# Mutational analysis of a minibinder against a phage associated protein from Neisseriaceae

Target, the phage associated protein: MSSIEQRLDYLEESNEALRMQNHVLATALKGMIRALPAETAQDVVESIQLAFEDALAELDYEDSPNIDLFHDVTYAFFREKQR

Starting binder: MSEEEKKRRDRASLRRARRVLDRVFEIVRAIVKDEELYYKISDVLYELEDLLEEAEADPDKGMSAEFAEAFRKLAELFLELAAKEAN

Predicted structure:
Amino acid sequence: MSSIEQRLDYLEESNEALRMQNHVLATALKGMIRALPAETAQDVVESIQLAFEDALAELDYEDSPNIDLFHDVTYAFFREKQR
Amino acid sequence: MSEEEKKRRDRASLRRARRVLDRVFEIVRAIVKDEELYYKISDVLYELEDLLEEAEADPDKGMSAEFAEAFRKLAELFLELAAKEAN
Repeated sequence: MSSIEQRLDYLEESNEALRMQNHVLATALKGMIRALPAETAQDVVESIQLAFEDALAELDYEDSPNIDLFHDVTYAFFREKQR
Repeated sequence: MSEEEKKRRDRASLRRARRVLDRVFEIVRAIVKDEELYYKISDVLYELEDLLEEAEADPDKGMSAEFAEAFRKLAELFLELAAKEAN
């Protein structure tokens, strides 16, 4: 196995671990929000949306190459149950 | 809905949230490797635990702003975690 192939395997494994970590944390955060009283949960969601909007605005101002990825990930976080 | 029915429902919701928070502590301990970030996240989780305990004791207290700020901090830390591991 070449050095390049070993490096690609490592990066693929690391990428999958990051995806799993993000999914687990997002699921946990949504579960906590869903368990709160309804009025509190609504305020929490709004506060998180403001935090995401602020982060997106900073990435846009800096002309970051990560803007599209950030938008896709945060959009998925707020999606309703899949059809 | 009577005030007593609402209080009972809210207390039940907060107890469920407390059990979910216990699970979140376990998840964070297992998957967050950066020591400084782990302690920052853990501090917010402890703040949430205190807020849940206080809200359960007095559901009428109206702690919505405190919960909103704590969850905002947690969301920001999760974003920081994702960015740090991408680098």

All structures and effects on binding described here were predicted by computation, and none was measured.

## 1. Candidate A68L/L79K

Mutating the binder's third helix with A68L/L79K was predicted to weaken binding relative to the starting design, and was not kept. The backbone of A68 had hydrogen-bonded to target S47, while L79 lay against target F52 and F70. The mutant could not be placed reliably; a charge beside those aromatic rings was one plausible cause.

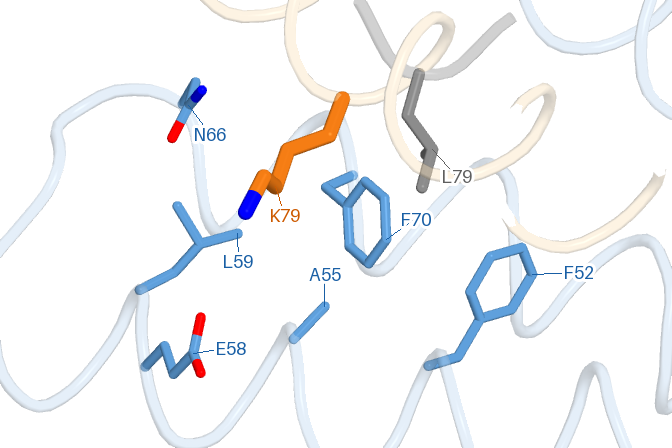
L79K near target F52 and F70, with the old side chain in gray, the new one in orange and target residues in blue. Each close-up shows one of several predicted models, with close polar atoms joined by dashes; the text follows the consensus of the predictions, so the two can differ.

## 2. Candidate A68Q/F71K/A75L

A68Q/F71K/A75L was predicted to be deleterious and was discarded. Binder F71 had occupied a hydrophobic patch of target L29, M32, I33, L36 and V44, with A75 against target I48. Lysine probably suited that patch poorly, although no dependable complex emerged and the larger residues at 68 and 75 may have contributed.

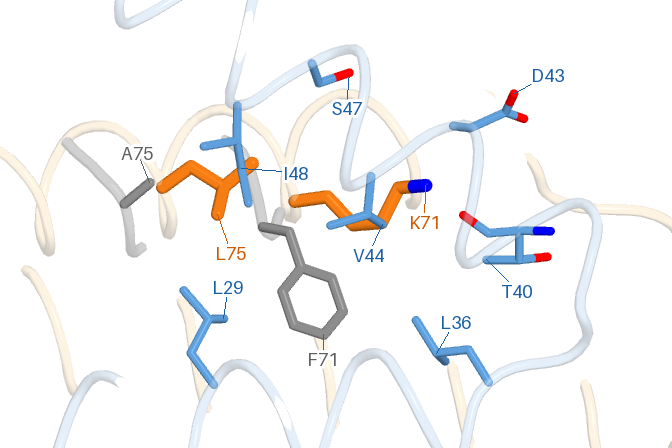
F71K and A75L near target L29, L36, V44 and I48.

## 3. Candidate D10N/S64A/E85L

The D10N/S64A/E85L candidate was predicted to bind more weakly and was set aside. Binder D10 had contacted target P37, and S64 and E85 had hydrogen-bonded to target D43 and Q21, respectively. Alanine and leucine side chains cannot make such bonds, a possible reason why the binding mode became uncertain.

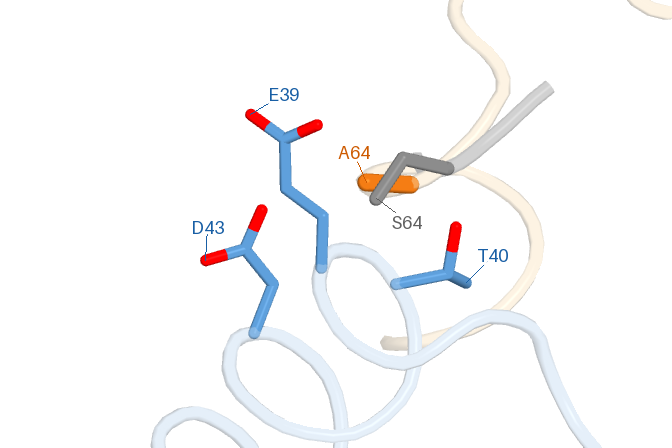
S64A near target E39, T40 and D43.

## 4. Candidate L14Y/A83F

L14Y/A83F was predicted to be beneficial and became the best design so far. Tyrosine kept the leucine's contact with target P37 and added L36. Phenylalanine reached target N66, L69 and F70 from a position where alanine had made no lasting contact. Binder A75 also gained target F52. The added nonpolar packing apparently outweighed the loss of a salt bridge between binder R72 and target D54.

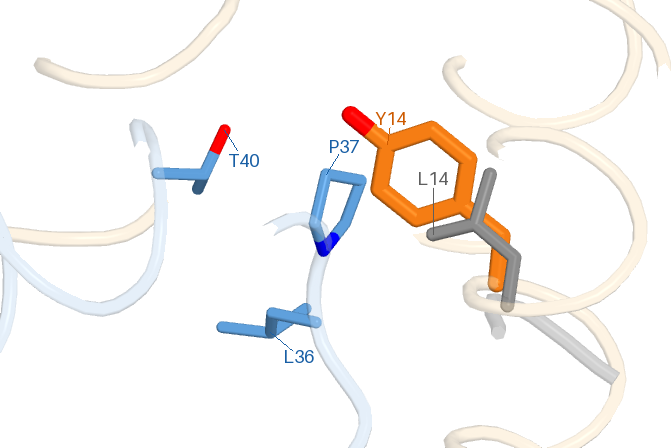
L14Y near target L36, P37 and T40.

## 5. Candidate F71M/L74M

F71M/L74M was predicted to be damaging and was dropped. Binder F71 had filled the patch around target M32, and L74 had adjoined target L29. The mutant's placement was unresolved even though methionine is nonpolar, suggesting that side-chain shape mattered at one or both positions.

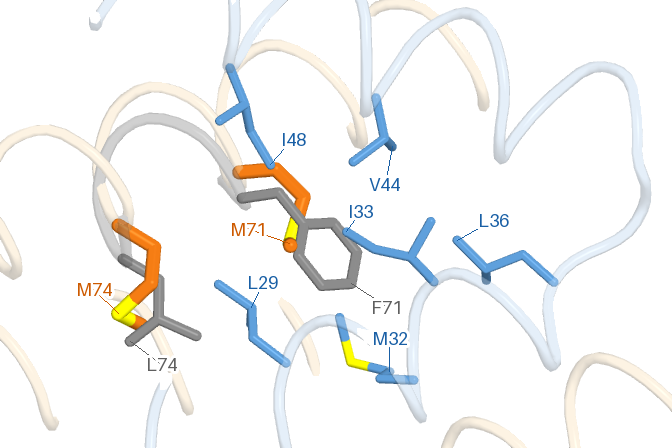
F71M and L74M near target L29, M32, I33 and V44.

## 6. Candidate S64L/F67H

Binding was predicted to weaken with S64L/F67H, which was not retained. Binder S64 had hydrogen-bonded to target D43, and F67 had covered target L36 and T40. Neither replacement stayed in contact, and binder V24 lost target M32. Leucine lacks the hydroxyl and histidine is more polar than phenylalanine, so both may have been mismatched.

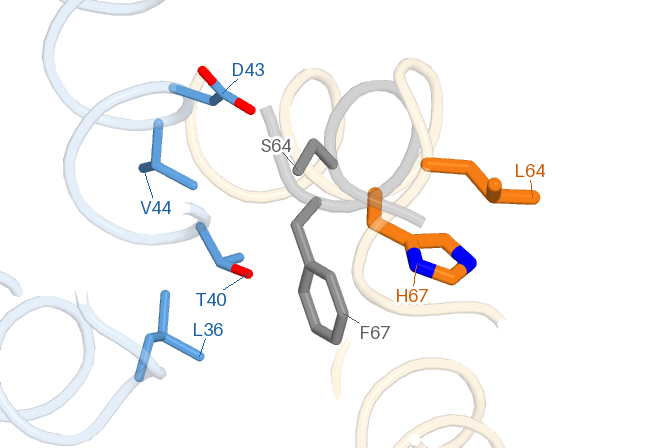
S64L and F67H near target L36, T40 and D43.

## 7. Candidate Y14R/L21F/L79Q

Y14R/L21F/L79Q was predicted to be strongly deleterious and was abandoned. Binder Y14 had rested on target L36 and P37, L21 on M32, and L79 on F52, F70 and T74. No credible arrangement was found, perhaps because polar groups now faced two largely hydrophobic sites; crowding by F21 could not be excluded.

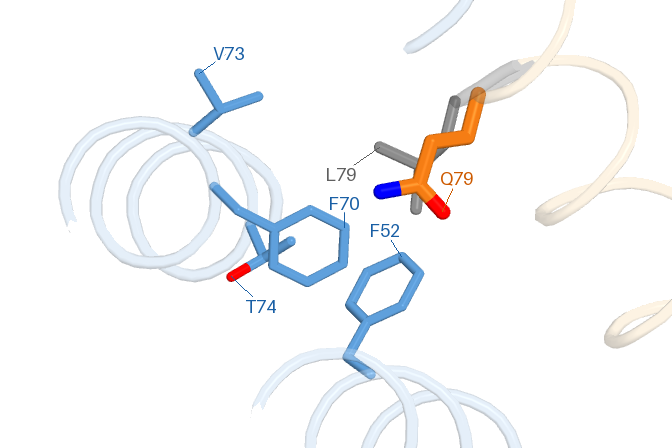
L79Q near target F52, F70, V73 and T74.

## 8. Candidate A75V/F83Q

With A75V/F83Q, the binder was predicted to bind more weakly, and the pair was rejected. Valine preserved the contacts with target I48 and F52, whereas glutamine surrendered those with target N66, L69 and F70. Losing the aromatic ring seemed the likelier cause, and a new hydrogen bond from binder Y14 to target T40 did not compensate.

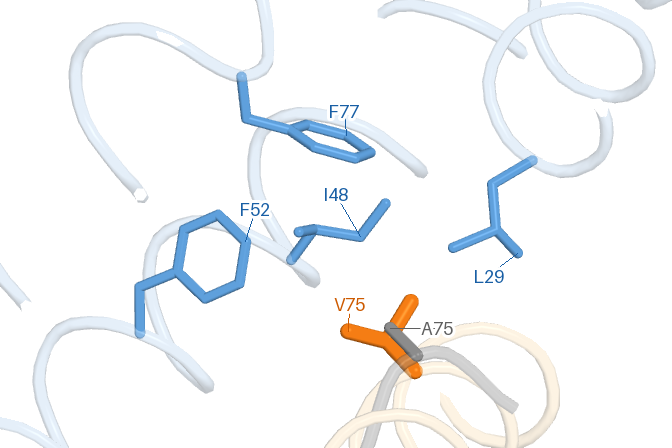
A75V near target I48, F52 and F77.

## 9. Candidate D10N/E76L/L79P

D10N/E76L/L79P was predicted to be neutral, leaving the best design so far unchanged. Asparagine still contacted target P37. Proline retained target F70 but lost F52 and T74, while leucine at 76 engaged target A51 and F52, where glutamate had only grazed A51. This added packing may have offset proline's shorter reach and tendency to disrupt helices.

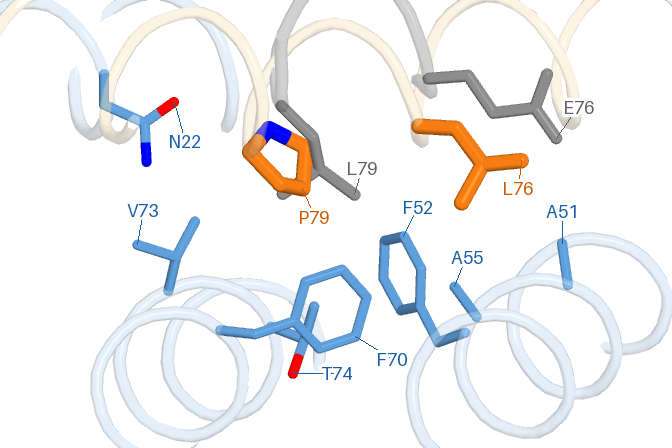
E76L and L79P near target A51, F52 and F70.

## 10. Candidate D10I/K33E

The mutations D10I/K33E were predicted to be tolerated, without a gain, and were not adopted. Isoleucine met target P37 more faintly than aspartate had, and binder loop position 33 stayed clear of the target with either charge. Both positions appeared peripheral.

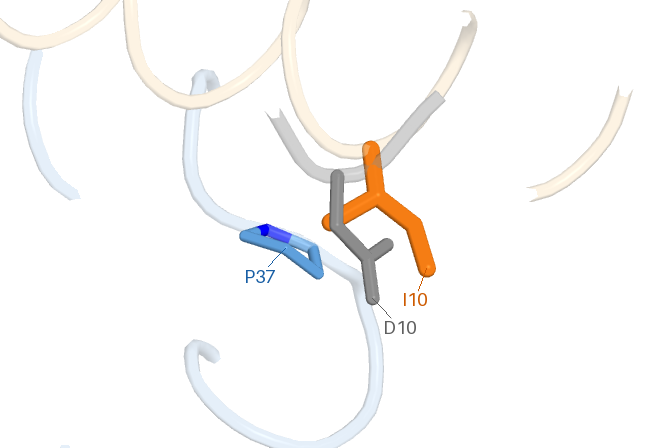
D10I near target P37.

## 11. Candidate Y14R/F67Y/N87Q

Y14R/F67Y/N87Q was predicted to weaken binding greatly and was discarded. Binder Y14 and F67 had flanked target L36, while N87 lay outside the interface. The complex could not be modelled convincingly. Both candidates carrying Y14R had now fared very poorly, casting suspicion on arginine, though the hydroxyl added at 67 might also have interfered.

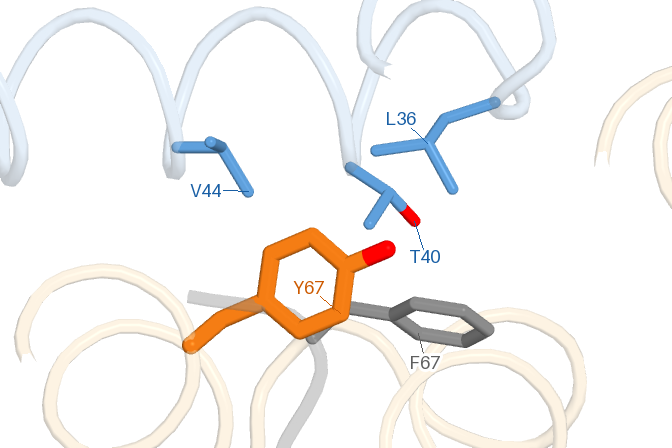
F67Y near target L36, T40 and V44.

## 12. Candidate R16H/A17M/E85D

A neutral effect was predicted for R16H/A17M/E85D, which was not carried forward. Histidine firmed up a marginal contact with target A35, and methionine did likewise with target M32, A35 and L36. Aspartate kept target L18 and hydrogen-bonded to Q21. Binder L21 lost target M32, however, so the methionine may partly have replaced existing packing.

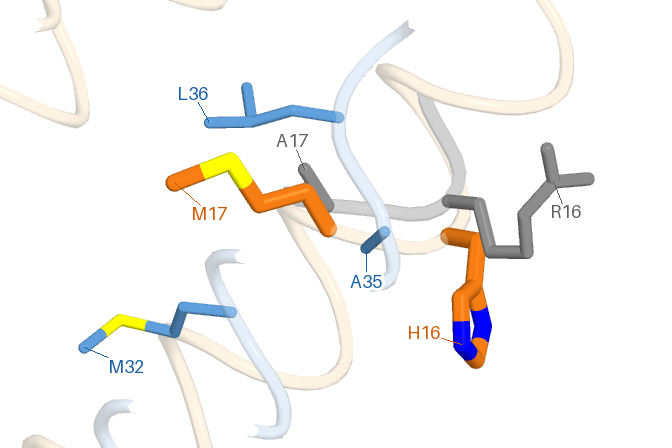
R16H and A17M near target M32, A35 and L36.

## 13. Candidate R16L/L79D

R16L/L79D was predicted to be severely damaging and was dropped. Binder R16 had only brushed target A35, whereas L79 had nestled against target F52, F70 and T74. The mutant had no well-defined binding mode. As with lysine and glutamine at 79, the cost of burying a polar group offered a likely explanation.

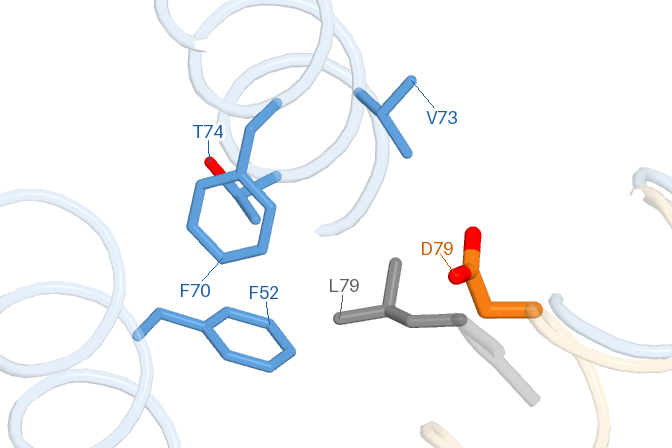
L79D near target F52, F70, V73 and T74.

## 14. Candidate V20A/A68V

V20A/A68V was predicted to be advantageous and became the best design so far. Alanine at 20 still reached target M32, although binder V24 lost that contact. Valine at 68 settled against target D43 and V44, which alanine had only skimmed in the preceding design. Either closer packing at 68 or reduced bulk at 20 could have helped.

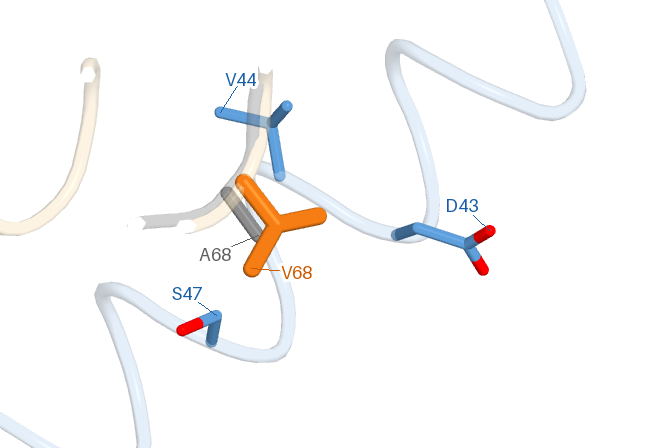
A68V near target D43, V44 and S47.

## 15. Candidate V68A/E85Q

The V68A/E85Q candidate was predicted to bind much more tightly and took over as the best design so far. Restoring alanine exchanged the contacts with target D43 and V44 for a backbone hydrogen bond to S47. Glutamine only lightly met target L18 and Q21, where glutamate had rested on L18. Binder F71 gained target I48, and target L29 traded binder F71 and F78 for V24.

These shifts did not readily explain so large a gain. Removing the charge at 85 may have helped, and the reversion showed that valine at 68 was dispensable.

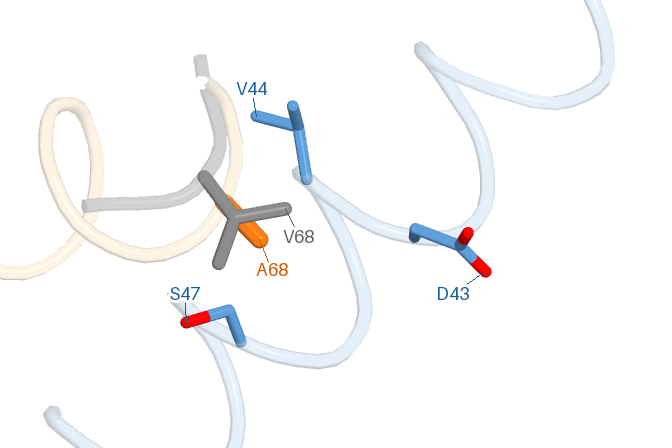
V68A near target D43, V44 and S47.

## 16. Candidate F83W/Q85S

F83W/Q85S was predicted to be highly deleterious and was rejected. Tryptophan kept target N66 and F70 but lost L59 and L69, and serine retained only a faint contact with target L18. Binder F78 also exchanged target V73 for L29. The larger ring may have fitted poorly, though its effect could not be separated from shortening residue 85.

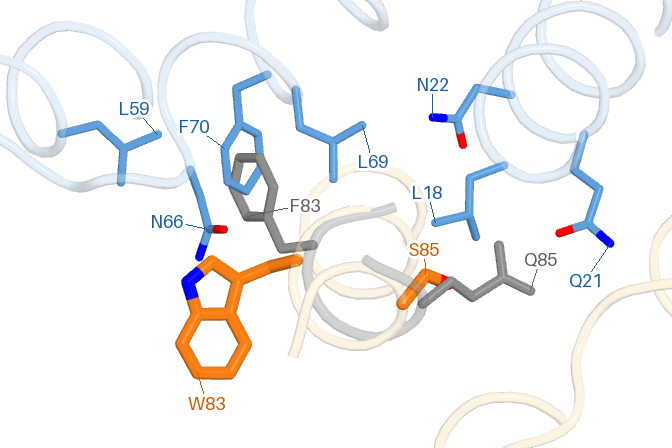
F83W and Q85S near target L18, Q21, L59, N66, L69 and F70.

## 17. Candidate L52I/F78Y/N87Q

L52I/F78Y/N87Q was predicted to strengthen binding and became the best design so far. Tyrosine preserved the phenylalanine's contacts with target L25, A26, V73 and F77 and added N22 and F52. It also hydrogen-bonded to N22 and the V73 backbone. Position 52 lost a glancing contact with target L36 and 87 remained uninvolved, making tyrosine the probable, though not isolated, source of the gain.

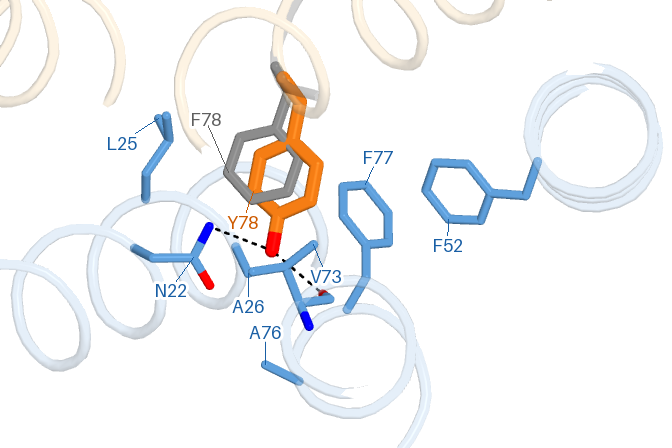
F78Y near target N22, L25, F52, V73 and F77.

## 18. Candidate I27L/L74A

Weaker binding was predicted for I27L/L74A, and it was not kept. Leucine at 27 maintained contact with target V24 and L25, while alanine at 74 gave up a slight contact with target L29. Hydrogen bonds from binder S64 to target T40 and from Y78 to target N22 disappeared, suggesting an indirect shift in how the helices sat.

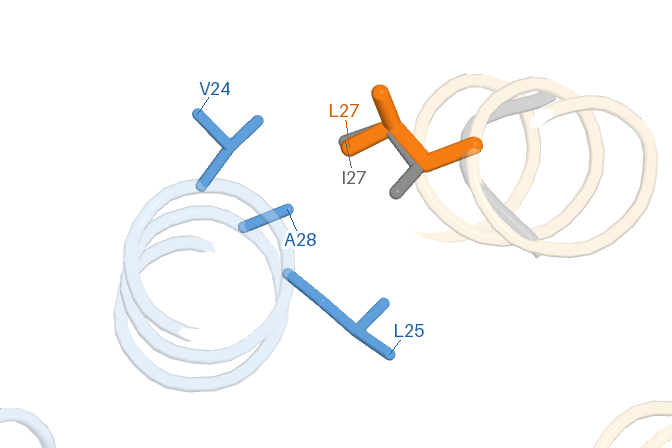
I27L near target V24, L25 and A28.

## The final design and what the target favors

Candidate 17 was the best overall and was predicted to bind far more tightly than the starting design, with a confidently modelled interface. It carried L14Y, V20A, L52I, F78Y, A83F, E85Q and N87Q.

Final binder: MSEEEKKRRDRASYRRARRALDRVFEIVRAIVKDEELYYKISDVLYELEDLIEEAEADPDKGMSAEFAEAFRKLAELYLELAFKQAQ

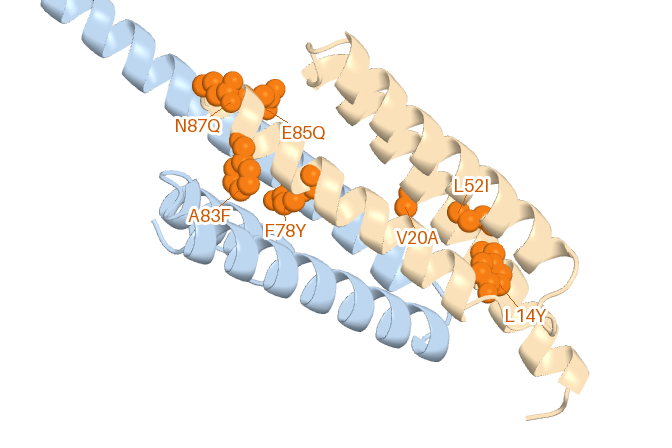
The final complex, with the target in pale blue, the binder in pale orange and side chains that differ from the start as orange spheres.

Because mutations were always combined, preferences at single positions remained inferences. The predictions favored a hydrophobic face on the binder's third helix: F67 against target L36 and T40, F71 against M32, I33, V44 and I48, L79 against F52 and F70, and F83 against L59, N66, L69 and F70. Small alanines suited binder positions 68 and 75. Hydroxyl groups were favored where the target offered partners, with binder S64 bonding to target T40 and D43, and Y78 to N22 and the V73 backbone.

On the first helix, the predictions favored tyrosine at 14, beside target L36 and P37, and aliphatic residues at 20, 21, 24, 27 and 31 along the target helix from Q21 to M32. Uncharged glutamine appeared suitable at binder position 85, while 10 and 33 were permissive.

The predictions argued against charged or polar side chains at binder position 79, arginine at 14, replacing the phenylalanines at 67, 71 or 83, and removing the hydroxyl at 64.